# Fitting a minibinder to a mixed nonpolar and acidic protein surface

A surface that mixes nonpolar side chains with glutamates poses a chemical problem: a binder has to cover the greasy parts without stranding charged groups away from water or a partner. Here the surface is a largely helical patch on a gamma-glutamylcyclotransferase AIG2-like domain-containing protein from Pseudonocardiaceae, and the binder has 81 residues.

Target sequence: MFVYGTLQPGQSAWGLVEPLTSGSPEPARASGTLHDTGLGYPALRPGGGVANVPGHVLRLTSPEEALPVLDEYEGDEYRRVRVTLPDGRVCWTYLWRGPVDGFAELPEGWV

Starting binder: MSEALVYRIAKRLFLTSAGAVRKPADKPDKPLAFLLRMMSKHPKLYELAKELMRIARESKTDEEAREKFRKAFDEFEKANQ

Here is the predicted structure of the unmutated complex.
């Protein structure tokens, strides 16, 4: 699972996702464009040819248990998809479903 | 979601984010609201959630809330051994 927003270590939802994971979060990057929704969480859109979205790869202890929880948490504003990271790993991540018009871009990631 | 998993998530969030639980920002606290909904599906965790939220409303400082959360979790664990 690649996470880039509030599910990251030190972010507001880390306490929710950490119990679903094993090992340490691994710093990583994904291709795409990150936007600030203005609602306290970011929006990832696909695209871009180089890794430019910083985040973390999380190892889910039991994907069958964890993915339904995370799907319900993320809600209908996001779609869970498989992505291939620039390093070749295939991960689950959450992509923003709506438009991003009017959102500020976050070229350095979510802080 | 199993009762045990919901409990582990609750303990983690309340003890590490006591300030955010005590003073939710003007915007919805999405992780907290989600957790409370999950706790409400398990009768013993529903009673625990009501106590935890009472502590959050009544505590005057983050430190007071964290101490009382820890005590509430300890008592819950003793009662459910």
């Amino acid at each position: 699972m690649f996470v880039y927003g509030t599910l990251q270590p030190g972010q507001s939802a880390w306490g929710l996702v950490e119990p679903l994971t094993s090992g340490s979060p691994e710093p990583a990057r994904a291709s795409g464009t990150l936007h600030d929704t203005g609602l306290g969480y970011p929006a990832l859109r696909p695209g871009g040819g180089v890794a430019n979205v910083p985040g973390h790869v999380l190892r889910l202890t039991s994907p069958e248990e964890a993915l339904p929880v995370l799907d319900e948490y993320e809600g209908d504003e996001y779609r869970r998809v498989r992505v291939t990271l620039p390093d070749g790993r295939v991960c689950w991540t959450y992509l923003w479903r709506g438009p991003v018009d009017g959102f500020a871009e976050l070229p350095e990631g979510w802080v | 979601m199993s009762e045990a998993l919901v409990y582990r998530i609750a303990k983690r969030l309340f003890l590490t984010s006591a300030g955010a639980v005590r003073k939710p920002a003007d915007k919805p606290d999405k992780p907290l609201a989600f957790l409370l909904r999950m706790m409400s599906k398990h009768p013993k965790l529903y009673e625990l959630a009501k106590e935890l939220m009472r502590i959050a409303r009544e505590s005057k400082t983050d430190e007071e809330a964290r101490e009382k959360f820890r005590k509430a979790f300890d008592e819950f664990e003793k009662a459910n051994q």

However plausible they seem, all structures and binding effects below are predictions, not measurements. Each round makes substitutions in the working design, the best binder so far, and is compared with it.

## Round 1: Met38→Leu

Met38 lies in binder helix 2, and its partners are unknown because the starting design cannot be placed reliably on the target. Leucine is predicted to be neutral. The placement stays uncertain, leaving no contacts to interpret, and the start remains the working design.

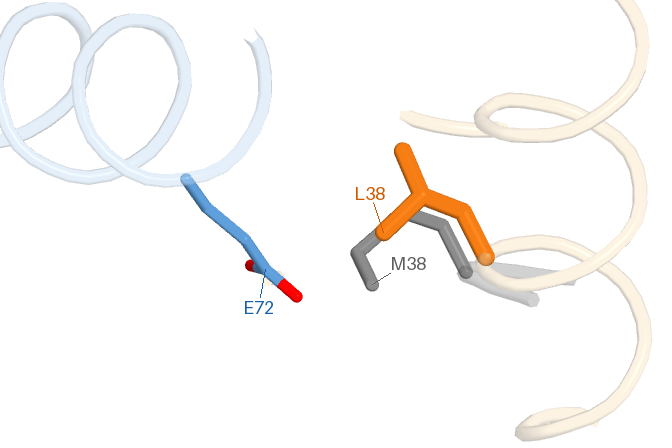
Met38→Leu beside target Glu72, with the old side chain gray, the new one orange and the target blue. Dashes in these pictures mark polar contacts in a single prediction; only those that persist from model to model count as bonds in the text.

## Round 2: Arg12→Asn

Arg12, in binder helix 1, likewise has no assignable partners. With asparagine, the modelled interaction gets far stronger. The binder now adopts a defined position, with Asn12 hydrogen-bonding to the target's Gly15 backbone and Glu18 and resting against its Pro19. A short, neutral amide probably suits this close approach better than a long cation. Asn12 is carried forward.

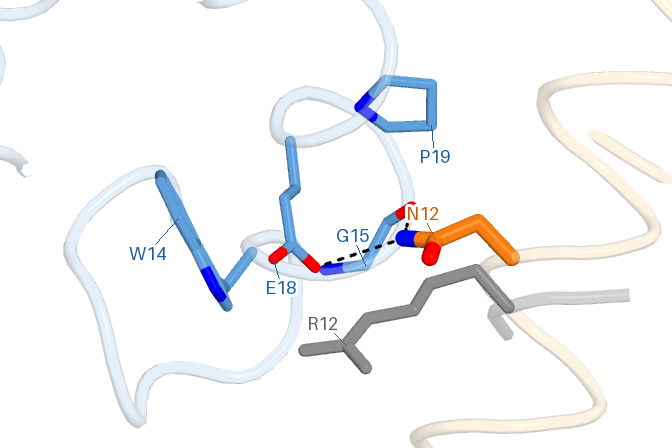
Arg12→Asn with target Trp14, Gly15, Glu18 and Pro19.

## Round 3: Asn12→Asp

Aspartate replaces the binder amide that meets target Gly15, Glu18 and Pro19. This is predicted to be severely damaging, and the complex loses its defined arrangement. Aspartate has nearly the same shape, but its charged side chain cannot donate hydrogen bonds and likely repels target Glu18. Asn12 stays.

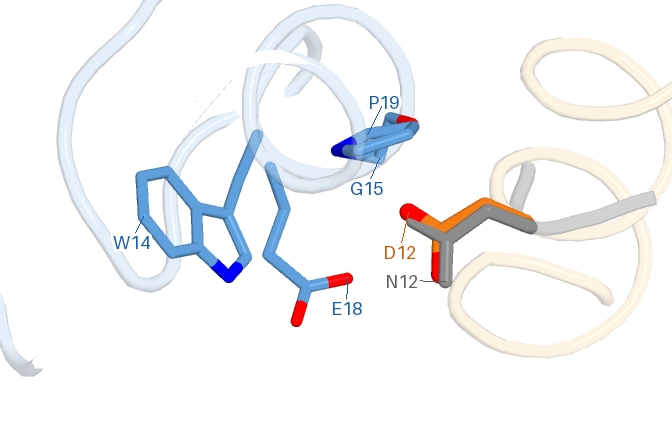
Asn12→Asp with target Trp14, Gly15, Glu18 and Pro19.

## Round 4: Phe34→Leu

Phe34, in binder helix 2, nestles among target Leu16, Val69, Glu72 and Tyr73. Leucine is predicted to weaken binding greatly. It reaches all of these except Val69, while binder Arg8 loses its salt bridge to target Glu65, and binder Met38 and Lys41 leave target Glu72. The smaller side chain may underfill the site and unsettle both helices. Phe34 is kept.

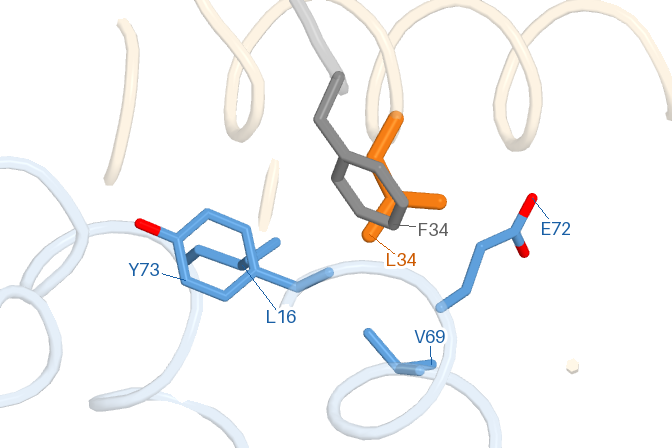
Phe34→Leu among target Leu16, Val69, Glu72 and Tyr73.

## Round 5: Arg8→Pro

From binder helix 1, Arg8 forms a salt bridge with target Glu65. Proline is predicted to be deleterious. It only grazes target Pro19, so the lost charge pair is a likely cause, possibly compounded by proline's tendency to disturb helices. The working design is unchanged.

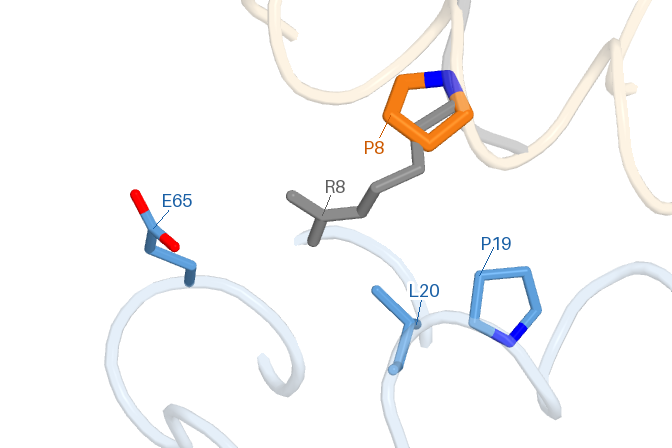
Arg8→Pro near target Pro19, Leu20 and Glu65.

## Round 6: Ile9→Val

Ile9, also in binder helix 1, leans on target Leu16. With valine, one carbon smaller, the modelled interaction gets much weaker. Val9 still meets target Leu16 and adds Pro19, but binder Arg8 loses its salt bridge. The helix may shift to close a gap, although the contacts hardly account for so large an effect. Ile9 stays.

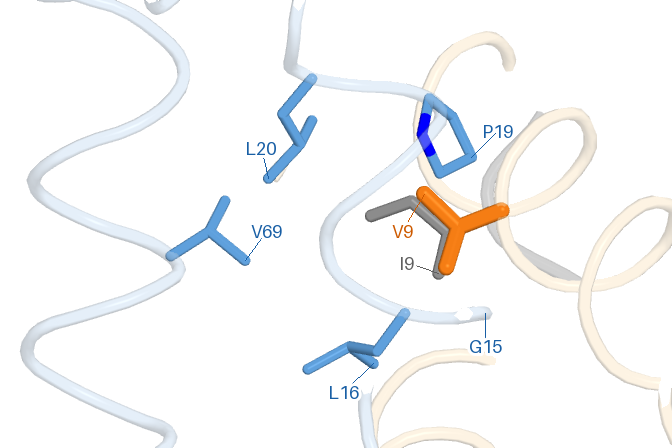
Ile9→Val with target Gly15, Leu16, Pro19, Leu20 and Val69.

## Round 7: Arg8→Gly

Glycine takes the place of the binder arginine paired with target Glu65. The substitution is predicted to weaken binding. Like proline, glycine merely brushes target Pro19. Both give up the charge and both are poor helix formers, so these two possible causes cannot be separated. Arg8 is retained.

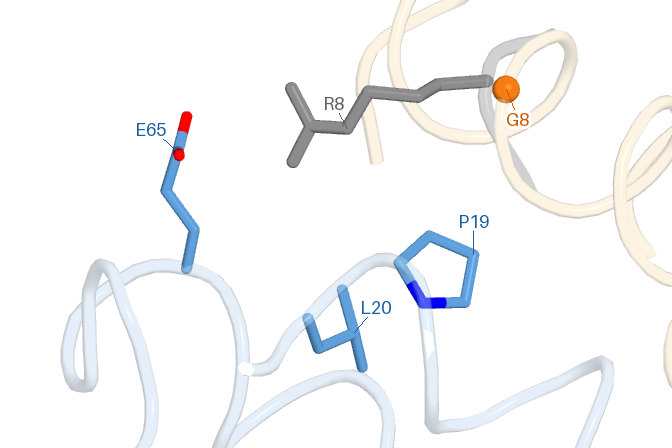
Arg8→Gly near target Pro19, Leu20 and Glu65.

## Round 8: Phe34→Asn

An amide replaces the binder ring that lies against target Leu16, Val69, Glu72 and Tyr73. The change is predicted to be strongly deleterious, and no dependable model of the complex emerges. A small polar group is presumably a poor cover for this mostly nonpolar patch. Phe34 remains.

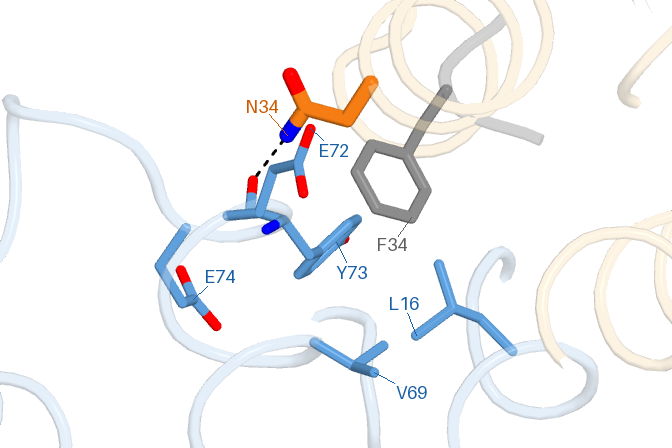
Phe34→Asn among target Leu16, Val69, Glu72, Tyr73 and Glu74.

## Round 9: Leu13→Phe

Leu13, in binder helix 1, sits over target Gly15. Phenylalanine is predicted to be beneficial. Its ring covers both Gly15 and Leu16 of the target; binder Pro31 and Leu35 also close on that leucine, and binder Ile9 reaches target Val69. Glycine's lack of a side chain plausibly leaves room for a broad ring. Phe13 joins the working design.

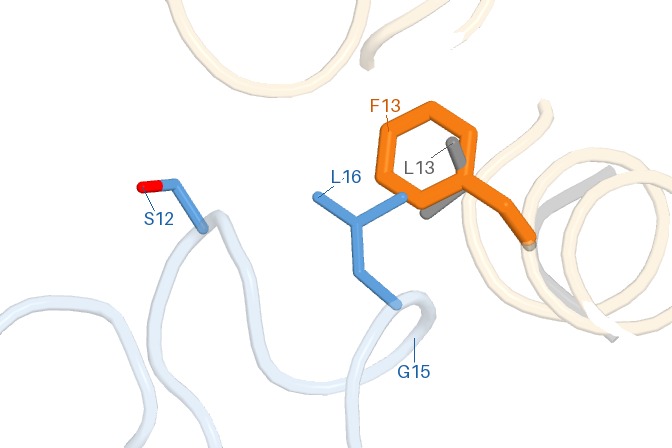
Leu13→Phe with target Ser12, Gly15 and Leu16.

## Round 10: Pro31→Phe

Early in binder helix 2, Pro31 contacts target Ser12, Ala13, Leu16 and Tyr73. Phenylalanine is predicted to be very damaging. The binder can no longer be positioned with confidence, perhaps because a bulky, rigid ring does not fit this enclosed spot. Pro31 is kept.

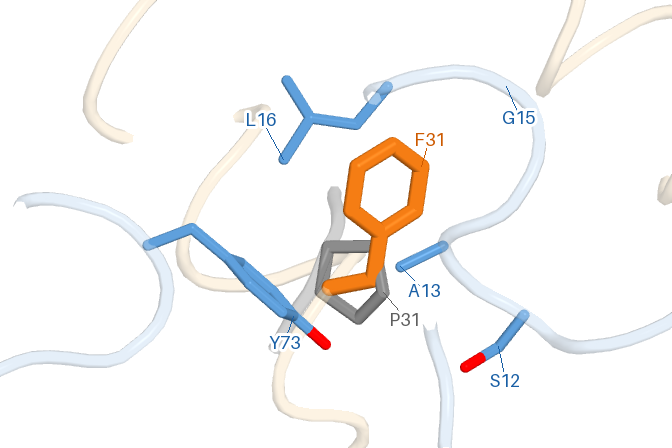
Pro31→Phe among target Ser12, Ala13, Gly15, Leu16 and Tyr73.

## Round 11: Phe13→Gly

Binder Phe13 spans target Gly15 and Leu16. When it becomes glycine, the modelled interaction gets weaker. Only faint contact with those residues survives, and binder Pro31 parts from target Leu16, suggesting that the ring supports neighbouring packing as well as its own. Phe13 stays.

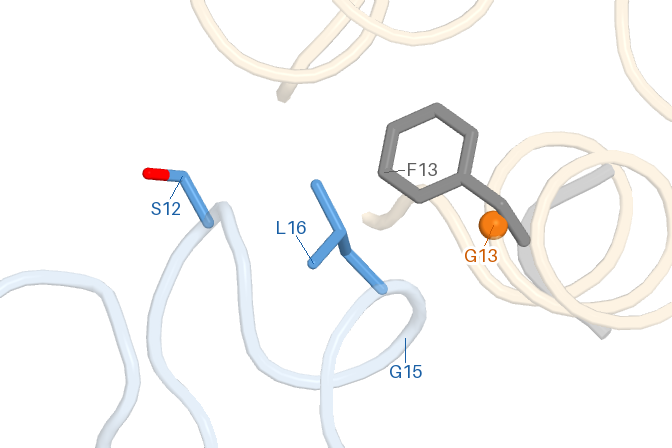
Phe13→Gly with target Ser12, Gly15 and Leu16.

## Round 12: Asp26→Lys, Pro31→Glu and Glu77→Leu

The binder's Asp26, in a loop, and Glu77, in helix 4, have no lasting target partners, while its Pro31 meets target Ser12, Ala13, Leu16 and Tyr73. Together, the substitutions are predicted to be tolerated without gain, and none is adopted.

Glu31 keeps proline's partners and adds hydrogen bonds to target Ser12 and Tyr73. Binder Lys26 skims target Leu39 and Gly40, and Leu77 stays clear. Meanwhile, binder Arg8 and Met38 let go of target Glu65 and Glu72, respectively, so gains and losses may cancel.

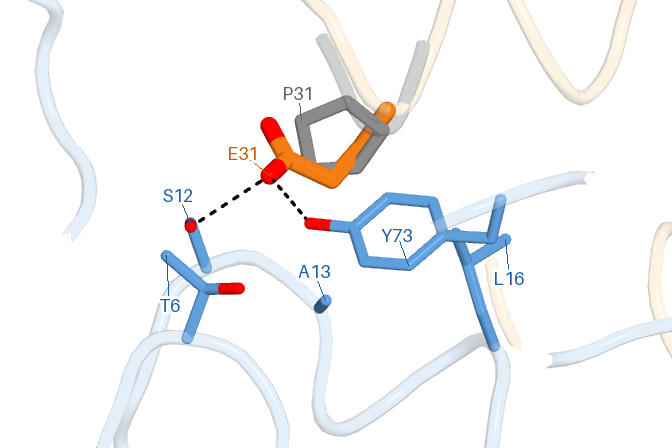
Pro31→Glu among target Thr6, Ser12, Ala13, Leu16 and Tyr73.

## Round 13: Met1→Ser, Met38→Leu and Lys41→Arg

At the binder's N-terminus, Met1 touches target Val69. In helix 2, Met38 lies against target Glu72 and Lys41 forms a salt bridge with it. The combination is predicted to strengthen binding, and all three are carried forward.

Arg41 maintains the bridge, whereas Ser1 and Leu38 make only glancing contact. Binder Arg8 trades target Glu65 for a hydrogen bond to the target's Pro19 backbone, and binder Ile9 leaves target Val69. Arginine's broader charged group may pair better with glutamate, but no single substitution can be credited.

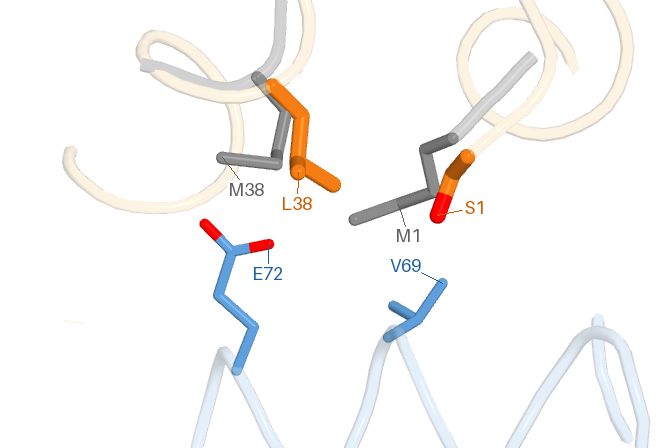
Met1→Ser and Met38→Leu with target Val69 and Glu72.

## Round 14: Pro24→Asn

Pro24, at the far end of binder helix 1, makes no persistent contact with the target. Asparagine is predicted to be advantageous. It has no regular partner either, though binder Arg8 returns from the target's Pro19 backbone to Glu65. The contacts offer no direct explanation; relief of backbone strain is one possibility. Asn24 enters the working design.

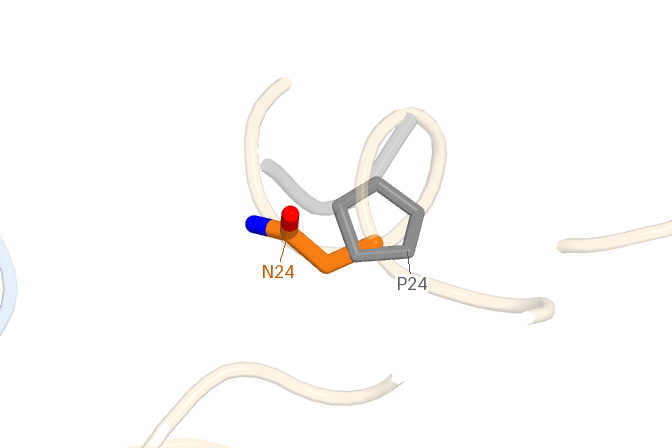
Pro24→Asn, with no target residue close enough to draw.

## Round 15: Phe13→Ala, Asp29→Leu and Lys30→Leu

Binder Phe13 covers target Gly15 and Leu16, and the binder's loop residue Asp29 brushes target Ser12. Lys30, in binder helix 2, lies along target Tyr41 and Tyr73 and hydrogen-bonds to the backbone of target Tyr73 and Glu74. With all three replaced, the modelled interaction gets far weaker.

Ala13 and Leu30 scarcely reach the target, and Leu29 has no stable partner. Binder Arg8 loses its salt bridge, and binder Pro31 separates from target Leu16 and Tyr73. Losing the ring and the lysine's hydrogen bonds could both matter, in unknown shares. The set is dropped.

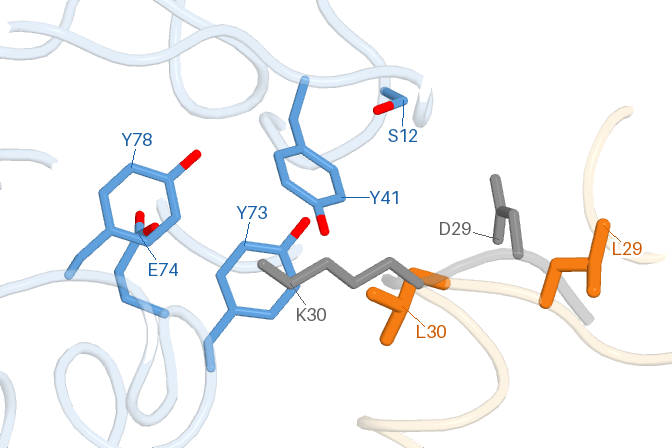
Lys30→Leu and Asp29→Leu with target Ser12, Tyr41, Tyr73, Glu74 and Tyr78.

## Round 16: Phe34→Arg

Arginine replaces the binder ring seated on target Leu16, Val69, Glu72 and Tyr73. It is predicted to be deleterious. Of these packing partners Arg34 keeps only Tyr73, but it hydrogen-bonds to the backbone of target Tyr73 and Glu74 and forms a salt bridge with target Glu77.

Nearby contacts rearrange: binder Lys30, for example, gains a salt bridge to target Glu74, while binder Arg8 and Pro31 leave target Glu65 and Leu16. The new polar links apparently do not repay the lost nonpolar cover. Phe34 stays.

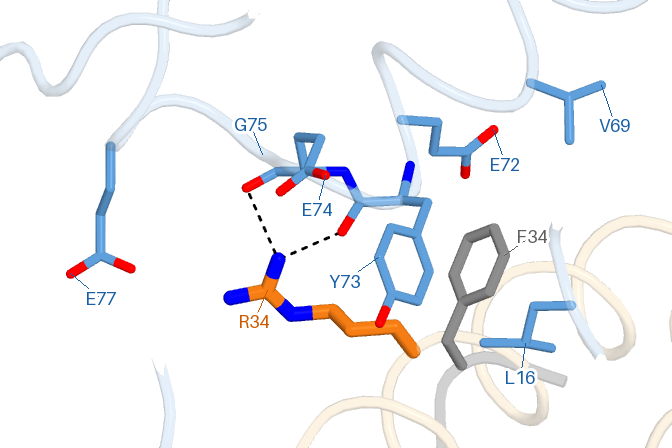
Phe34→Arg with target Leu16, Val69, Glu72, Tyr73, Glu74 and Glu77.

## Round 17: Ala65→Val

Ala65, in binder helix 4, has no consistent target partner. Valine is predicted to be neutral. It also stays out of the interface, which probably explains the lack of change, and it is not adopted.

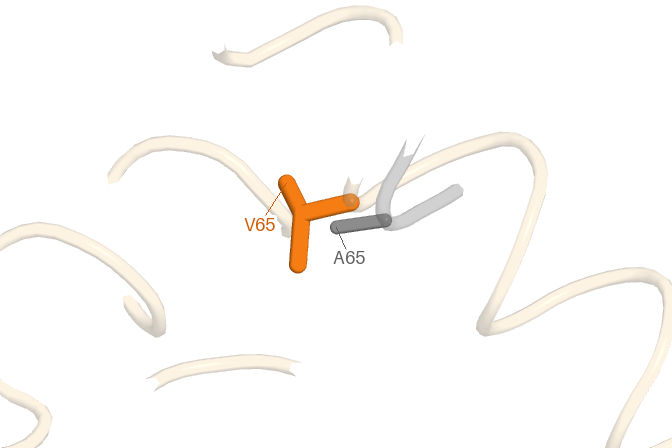
Ala65→Val, with no target residue close enough to draw.

## The best design and what the predictions favor

The best variant combines Met1→Ser, Arg12→Asn, Leu13→Phe, Pro24→Asn, Met38→Leu and Lys41→Arg. Its predicted binding is far stronger than the start's, and its interface is modelled with confidence.

Final binder: SSEALVYRIAKNFFLTSAGAVRKNADKPDKPLAFLLRLMSRHPKLYELAKELMRIARESKTDEEAREKFRKAFDEFEKANQ

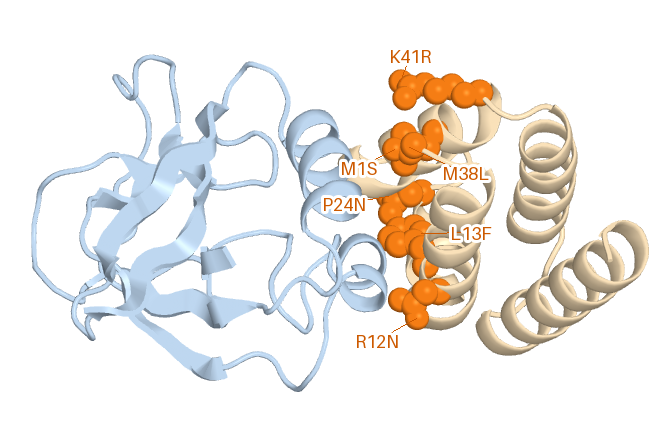
The final complex, with the target pale blue, the binder pale orange and side chains that differ from the start as orange spheres.

The predictions favor two binder helices that enclose target Leu16 with well-fitted nonpolar side chains: isoleucine at position 9 and phenylalanine at 13 and 34, supported by Pro31 and Leu35. Beside this core, binder position 12 is best served by asparagine, a short, neutral hydrogen-bond donor facing the target's Gly15 backbone and Glu18.

Around the rim, the favored design uses long, positive side chains. Its Arg8 pairs with target Glu65, its Arg37 and Arg41 pair with target Glu72, and its Lys30 reaches the backbone of target Tyr73 and Glu74. Of these, only Arg8 is tested on its own.

In the binder, the predictions argue against aspartate or arginine at 12, proline or glycine at 8, smaller side chains at 9, 13 or 34, polar replacements at 34, and a bulky ring at 31.